# Worked Example: Reshaping a Minibinder Against a Ferredoxin-Type Domain

The target is a 2Fe-2S ferredoxin-type domain-containing protein from Bacillales.

Target sequence: MGKFNIHVQPDNRTIESKEGNSILDIASQNGVKIKVGCKGGGCGICKIQVLEGEVERGITSRSVLSLEEIEQGYALSCKAEPKSDVVITYNRK

Starting minibinder sequence: SKKVEELTGEEELKLGKKFLKEKGMTIKEFMKYMEKKKLPMSLEEEAALDLATFWRINNGKGKEAEEEDIEEAREIFTKKFGEKILEELNELAR

The two are predicted to dock like this:
Amino acid sequence: MGKFNIHVQPDNRTIESKEGNSILDIASQNGVKIKVGCKGGGCGICKIQVLEGEVERGITSRSVLSLEEIEQGYALSCKAEPKSDVVITYNRK
Amino acid sequence: SKKVEELTGEEELKLGKKFLKEKGMTIKEFMKYMEKKKLPMSLEEEAALDLATFWRINNGKGKEAEEEDIEEAREIFTKKFGEKILEELNELAR
């Protein structure tokens, strides 16, 4: 049973989070095409923007996720977990 | 005191290698260490993360990753660190 709802703006879908799963994991399981890279928080390819709500960002490289980006709501979806219901967006190819 | 995003590739290489050698960790052990790590991170830990990431994007076969996306990451990291350190990273991963 998921804990929080994740509304994905480009897809106009709402999916449920699972405790212990990143937003990238949940997105992949539900066919949401966030870019996938290293899955370890270091490469920056999986970057999303949290438009509403809060996430825990986990351990990520500041080389690819600056403090300014964090203030603007950016997170690396491979490490991010929701702390509330959230609205996210991401760049598609 | 510097932030990791302010380091040159050479500075980052030195600090990350120093962390791994002082802790006696391979890159693979470091990645497991990072799964349990809590903030804050030291500058050396952040540097080691970037080295581990470079190794991982060159040695991983992500079935979920599209080749052009992972290649973008490879190009960025190769420009920062240089391609020839990959053999050294492979030794650090054993």

Both the structures and the effects described here were computed with a structure prediction model, not measured, and real binding may differ.

## 1. E12Y and K37L

In terms of binding the target, E12Y with K37L presumably made the binder inferior to the starting design, which was the first current lead and remained so. E12, on the binder's helix 1, had only grazed the target's S63. K37, in a loop, had packed against the target's I59. The mutant was not placed reliably on the target, so its new contacts could not be read. Swapping a charged side chain for a greasy one beside I59 sounds reasonable, yet the pair did not profit from it. The contacts do not say which edit was responsible.

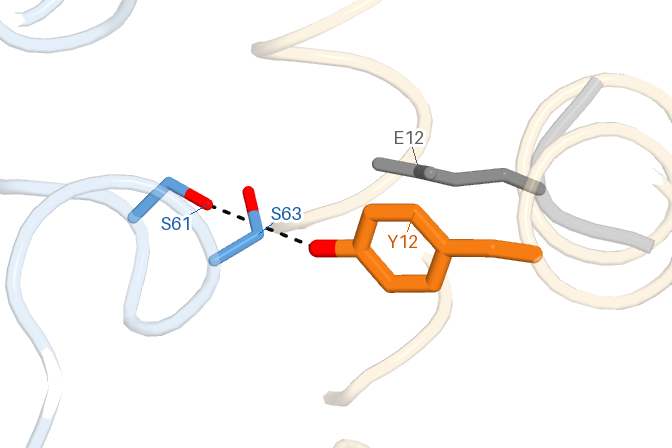
E12Y, with the old side chain in gray, the new one in orange and the target's S61 and S63 in blue. Each close-up shows one of several predicted models, with close polar atoms joined by dashes; the text follows the consensus of the predictions, so the two can differ.

## 2. L39P

The predicted interface for L39P against the target was likely better than that of the current lead, and the mutant took over that role. L39 sat in a binder loop and packed on the target's I59. P39 kept that contact and added packing on the neighboring G58. Proline is still nonpolar, and it is more rigid than leucine, which may have helped the loop hold its place against this patch. Elsewhere, the binder's K3 now lay near the target's R62, an unfavorable meeting of two positive charges.

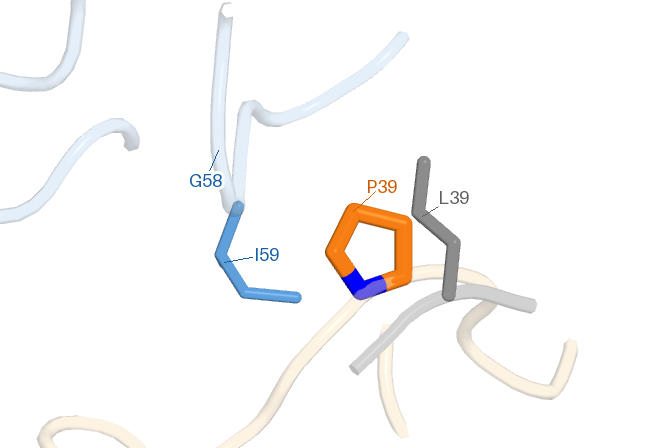
L39P beside the target's G58 and I59.

## 3. M34V, T53Y and R56T

With M34V, T53Y and R56T in place, binding to the target was predicted to be far weaker than for the current lead, which was kept. M34, on helix 2, had packed on the target's I59. On helix 3, T53 had packed on C38, G42 and C43, while R56 had packed on C38 and hydrogen-bonded to its backbone. The model could not settle on a dependable arrangement for the mutant. One plausible factor is size: tyrosine is much bulkier than threonine, and T53 sat closely against the target. With three edits made together, however, the blame cannot be divided.

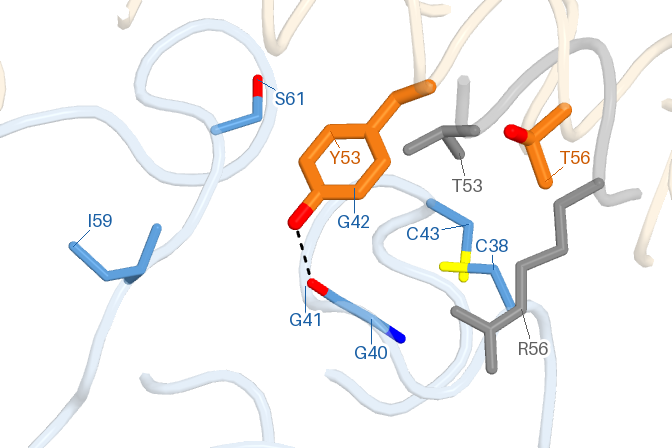
T53Y and R56T near the target's C38, G40, G41, G42, C43, I59 and S61.

## 4. M34R and E46K

Against the target, M34R with E46K made for a much worse binder, by prediction, and the current lead stayed in place. M34 again gave up its nonpolar packing on the target's I59, this time to a charged arginine. E46, on helix 3, had packed on the target's R62. Its replacement, lysine, carries the same positive charge as R62, so repulsion there is a likely contributor. The mutant's pose was too uncertain to show either new side chain's contacts, and the separate effects remain unknown.

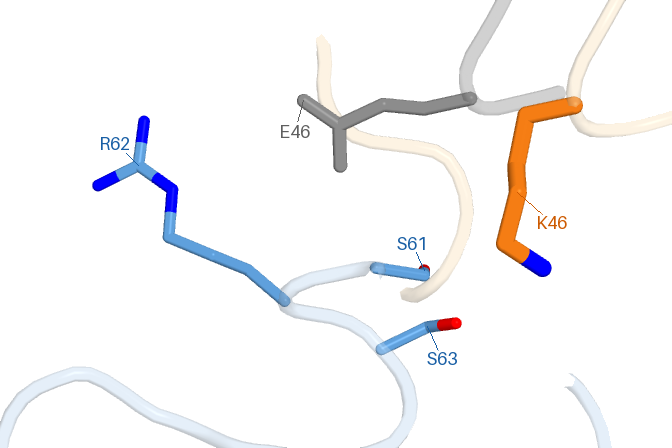
E46K near the target's S61, R62 and S63.

## 5. P39W, L49S and A65I

In terms of binding the target, P39W, L49S and A65I together presumably made the binder far inferior to the current lead, which did not change. P39 had packed on the target's G58 and I59, L49 on S61, and A65 on V36. The edits put a large aromatic ring in one loop, a small polar group on helix 3 and a bulkier nonpolar group in another loop. No trustworthy pose emerged. Serine offers much less nonpolar surface than leucine, which may be part of the reason, but the three effects cannot be separated here.

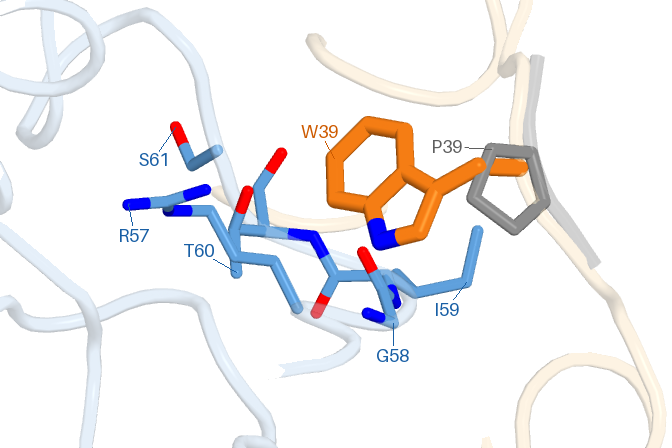
P39W, laid onto the earlier design's pose, near the target's R57, G58, I59, T60 and S61.

## 6. E46N

The predicted interface for E46N against the target was likely better than that of the current lead, so N46 was carried forward. E46 had packed on the target's R62. The N46 side chain instead hydrogen-bonded to S61 and to the backbone of R62, and it also packed on S61. Asparagine is compact, uncharged and able to form hydrogen bonds, which plausibly suited this polar stretch of the target. Because this was a single edit, the predicted gain can be assigned to position 46.

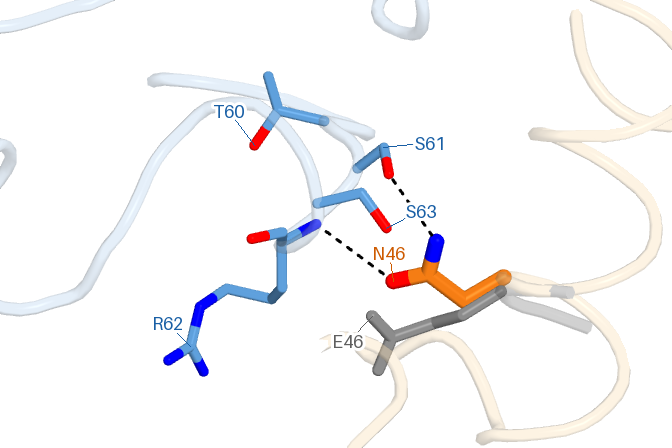
E46N near the target's T60, S61, R62 and S63.

## 7. E12Q and N46Y

With E12Q and N46Y in place, binding to the target was predicted to be far weaker than for the current lead, and neither edit was kept. Q12 touched the target's S63 as lightly as E12 had. Position 46 changed much more: Y46 lost the hydrogen bonds to S61 and to the backbone of R62, along with the packing on S61, and made only slight contact with T60 and R62. Tyrosine can also form hydrogen bonds, but its bulk probably kept it from replacing asparagine here. The contacts point toward N46Y, although the pairing leaves some doubt.

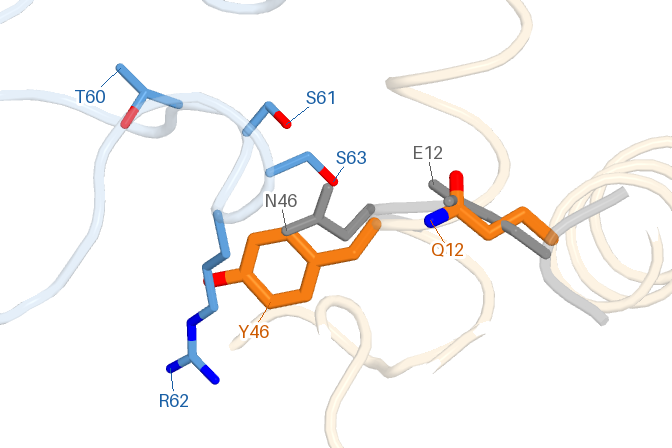
N46Y and E12Q near the target's T60, S61, R62 and S63.

## 8. I76K

Against the target, I76K made for an essentially unchanged binder, by prediction, and the current lead was retained. I76, on helix 4, had no lasting contact with the target. K76 reached only the fringe of S63 and V64. Elsewhere, the binder's R56 lost its packing on C38. Since position 76 contributed little before or after the edit, it probably lies at the margin of the interface, where a change from nonpolar to charged matters less.

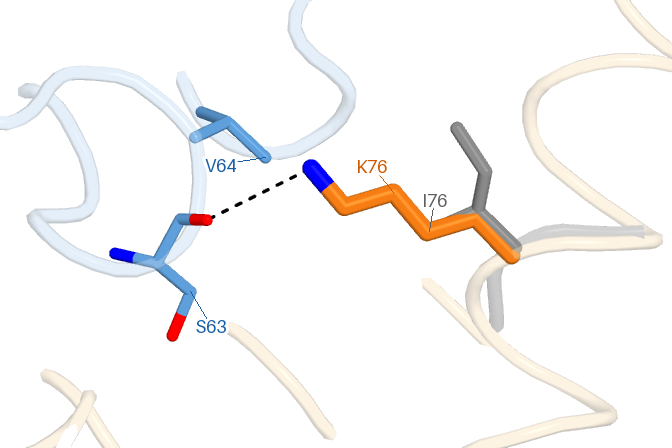
I76K near the target's S63 and V64.

## 9. G62L

In terms of binding the target, G62L presumably made the binder superior to the current lead, and L62 was carried forward. G62, in a loop, had made no steady contact. L62 came lightly against the target's G37 and C38. At the same time, the binder's T53 and R56 lost their packing on C38, so the contacts alone do not fully account for the gain. A reasonable inference is that leucine supplied nonpolar surface where glycine, with no side chain, had offered none.

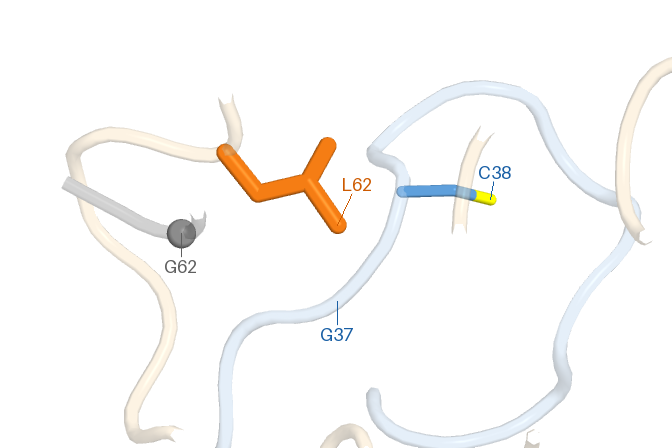
G62L near the target's G37 and C38.

## 10. L49A

The predicted interface for L49A against the target was likely far worse than that of the current lead, which was left as it was. L49, on helix 3, had packed on the target's S61. With alanine there, the model no longer gave a reliable pose, so no replacement contacts could be described. Alanine is nonpolar like leucine but much smaller, which suggests that side-chain size matters at this position. This single edit gives clearer evidence than the earlier L49S, which came with two others.

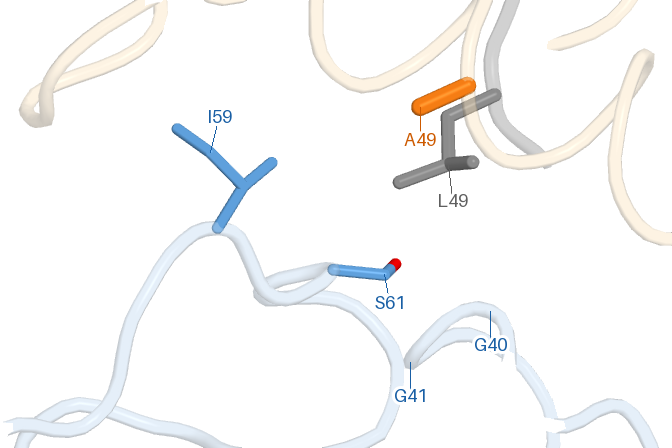
L49A near the target's G40, G41, I59 and S61.

## 11. D50N, R56M and F77E

With D50N, R56M and F77E in place, binding to the target was predicted to be far weaker than for the current lead, which stayed the same. On helix 3, N50 preserved D50's hydrogen bonds to the target's S61 and S63. M56 lost R56's hydrogen bond to the backbone of C38 and barely met that residue. On helix 4, F77 had packed on C43, while E77 held no steady contact. Putting a charge in place of an aromatic ring is a likely weakness, but the combination prevents a firm assignment. New packing by L49 on G42 and by L62 on G37 and C38 did not rescue the mutant.

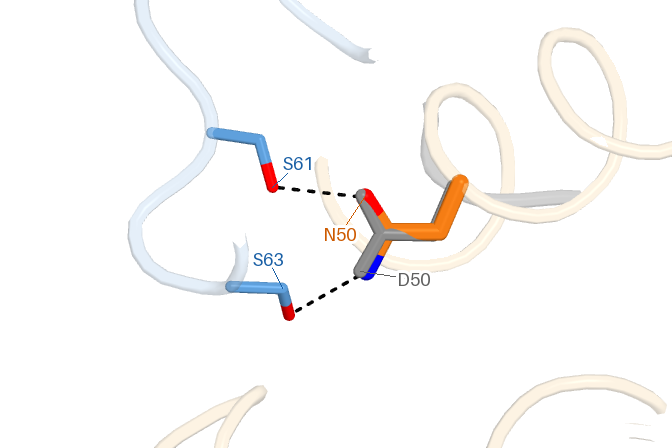
D50N near the target's S61 and S63.

## 12. A73L

Against the target, A73L made for a binder predicted to be about as good as the current lead, and A73 was retained. A73, on helix 4, packed on the target's I45. L73 kept that contact and reached C43 as well. L49 and L62 also gained packing, on G42 and on G37 and C38 respectively. In exchange, D69 lost its salt bridge with K93, E72 lost its own with K35, and I70 no longer packed on G37. The added nonpolar contact may have been offset by these lost interactions.

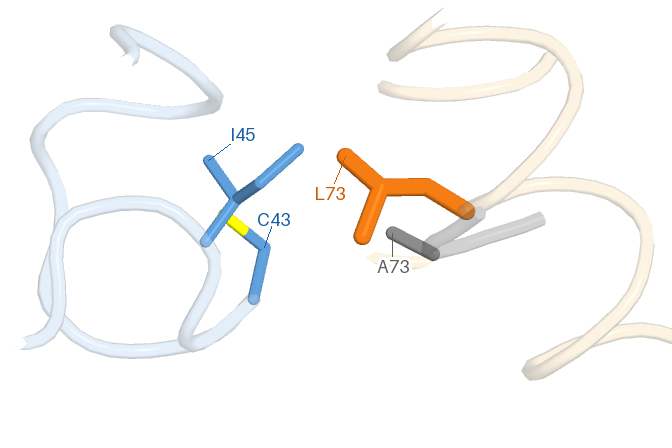
A73L near the target's C43 and I45.

## 13. G16A, A73V and I76K

In terms of binding the target, G16A, A73V and I76K together presumably made the binder superior to the current lead, and all three edits were carried forward. Position 16, on helix 1, had no steady contact before or after, and neither did position 76. V73 still packed on the target's I45. L62 gained packing on G37 and C38, and L49 on G42, while I70, E72 and F77 lost contacts with G37, K35 and C43. Many of these shifts also appeared with A73L, so they do not explain the gain. Alanine generally favors helices more than glycine does, so G16A may have steadied helix 1, but its effect was not isolated.

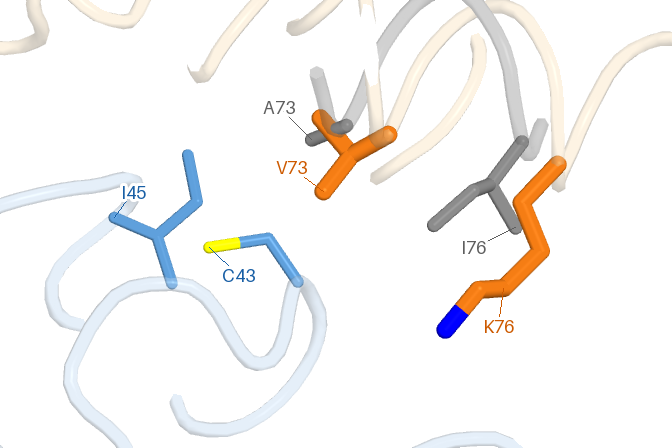
A73V and I76K near the target's C43 and I45.

## 14. K3Y and K37V

The predicted interface for K3Y with K37V against the target was likely better than that of the current lead, and the mutant replaced it. K3, in a loop near the binder's start, had placed its positive charge close to the target's R62. Y3 removed that clash of charges and packed on R62 instead, a plausible source of improvement. V37 maintained the packing on I59 that K37 had made. M41 also gained packing on S61, and L62 on C43. Because the edits arrived together, their shares of the gain are unknown.

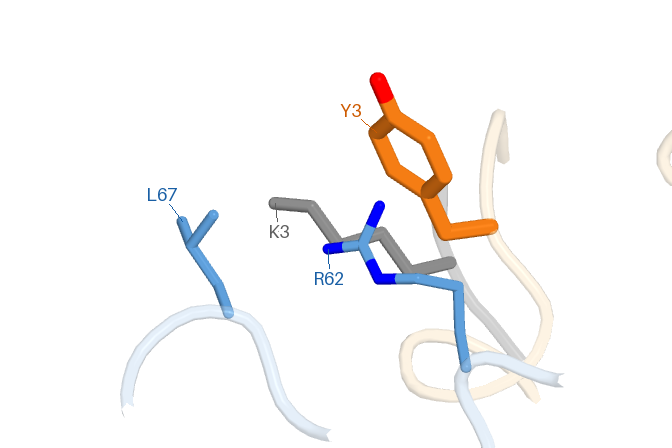
K3Y near the target's R62 and L67.

## 15. R56Y

With R56Y in place, binding to the target was predicted to be about the same as for the current lead, which was kept. By this stage R56, on helix 3, only brushed the target's C38, having lost its earlier hydrogen bond. Y56 made no steady contact, and L62 lost its packing on C43. The arginine probably contributed little by then, so its removal cost little.

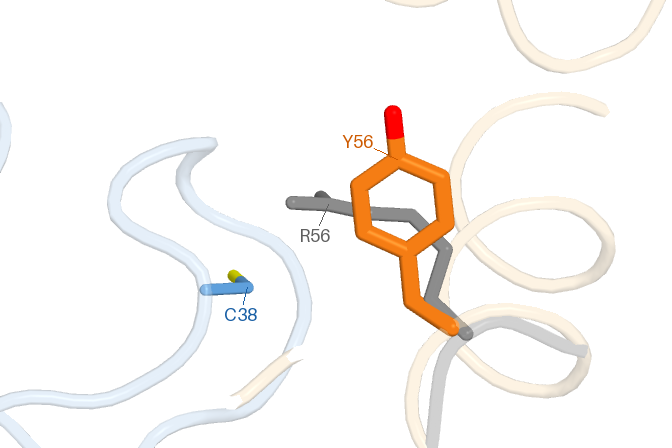
R56Y near the target's C38.

## 16. M41T

Against the target, M41T made for a much worse binder, by prediction, and M41 was retained. M41, in a loop, had packed on the target's I59 and S61. T41 only skimmed I59 and lost S61. L49 gained packing on S61, but L62 gave up C43. Threonine is smaller and more polar than methionine, so it probably covered the nonpolar I59 less well.

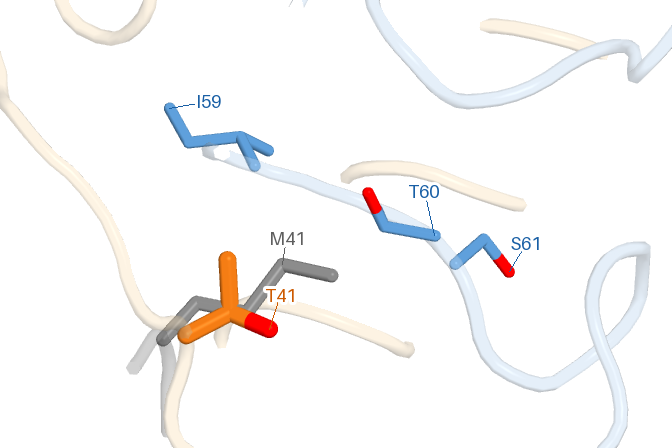
M41T near the target's I59, T60 and S61.

## 17. D69W

In terms of binding the target, D69W presumably left the binder on par with the current lead, which did not change. D69, on helix 4, had packed on the target's K35 and I45 and formed a salt bridge with K35. W69 kept the packing on both residues but lost the salt bridge. The broad aromatic side chain may have made up for the missing charge pair.

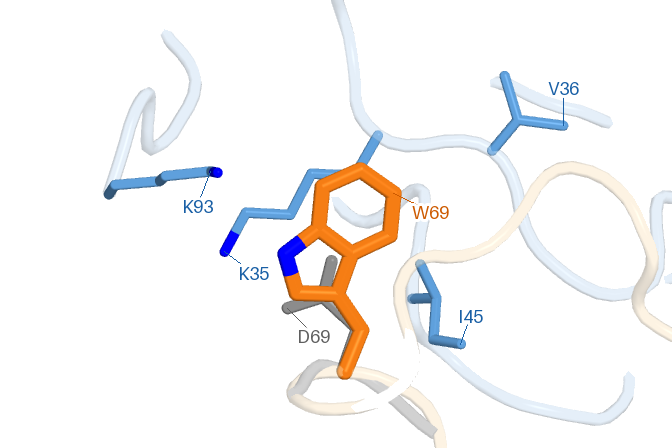
D69W near the target's K35, V36, I45 and K93.

## 18. R56A

The predicted interface for R56A against the target was likely equal to that of the current lead, and R56 stayed. Its slight contact with the target's C38 disappeared, since alanine made no steady contact. Like R56Y, this single edit suggests that position 56 had little influence in this version of the binder, whether the side chain was large or small.

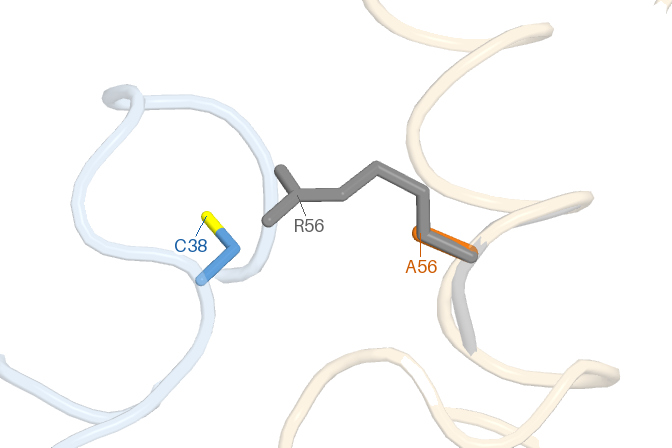
R56A near the target's C38.

## 19. A65V and F77L

With A65V and F77L in place, binding to the target was predicted to be weaker than for the current lead, so neither edit was adopted. A65, in a loop, had lightly touched the target's V36, G37 and I45, whereas V65 packed on G37. F77, on helix 4, had packed on V64, but L77 made no steady contact. V73 gained packing on C43, while L62 lost G37 and C43, and E64 lost V36. Leucine is nonpolar but lacks phenylalanine's aromatic ring, which may explain the lost contact at position 77. The separate effects remain uncertain.

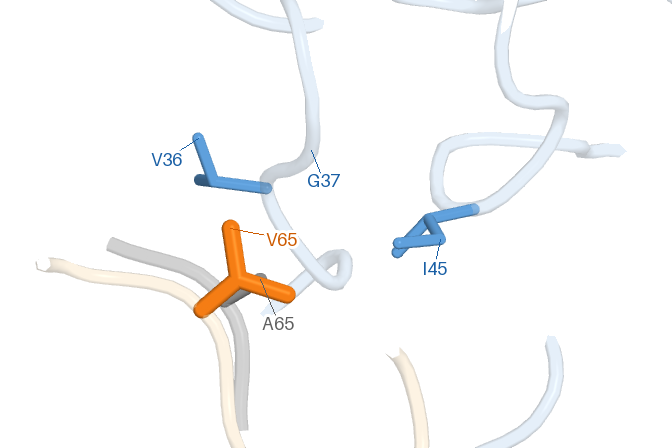
A65V near the target's V36, G37 and I45.

## The best design and what this target wants

The best design was the mutant that introduced K3Y and K37V, together with the edits carried forward before it. It was predicted to be far better than the starting design.

Final minibinder sequence: SKYVEELTGEEELKLAKKFLKEKGMTIKEFMKYMEKVKPPMSLEENAALDLATFWRINNGKLKEAEEEDIEEVREKFTKKFGEKILEELNELAR

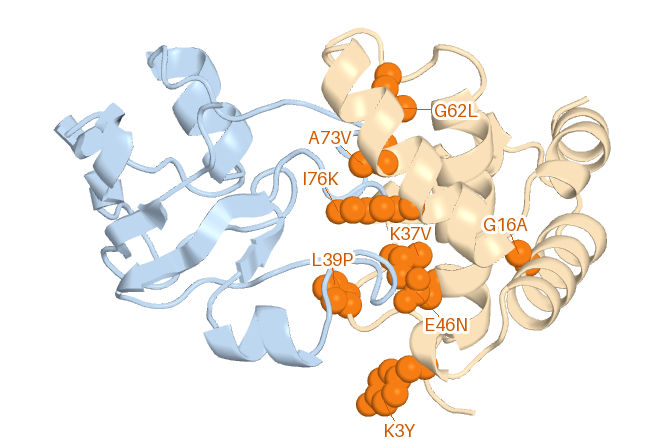
The whole final complex, with the target in pale blue, the binder in pale orange and the side chains that differ from the start as orange spheres.

The predictions favor a nonpolar cluster around the target's I59, built from the binder's M34, V37, P39 and M41. The clearest evidence is at positions 39 and 41, where single edits favored proline over leucine and methionine over threonine. Valine at 37 came with a gain, but only alongside K3Y, and leucine there appeared in a losing pair. Both replacements of M34 came in losing combinations, so keeping methionine is the cautious choice.

The neighboring S61 to S63 stretch calls for compact polar groups. N46 suited it best, while lysine and tyrosine at that position appeared only in much weaker combinations. D50 bonded to S61 and S63, and asparagine kept those bonds, though its own effect was never isolated. Near R62, Y3 is a sensible choice, and extra positive charge is best avoided.

Around G37 to C43, leucine is favored at 62. L49 should remain large and nonpolar, since alanine alone was predicted to be very costly. Threonine at 53 and phenylalanine at 77 are also worth keeping, with less certainty, because their replacements were tested only in groups. Near I45, valine at 73 belongs to the best design, though leucine alone brought no clear change.

Other positions look more forgiving. R56 could become tyrosine or alanine in the late design, and D69 could become tryptophan, with little predicted change. The broader lesson is to match nonpolar surface with nonpolar side chains, to satisfy the serines with small polar ones, and not to judge a mutant by its number of contacts alone.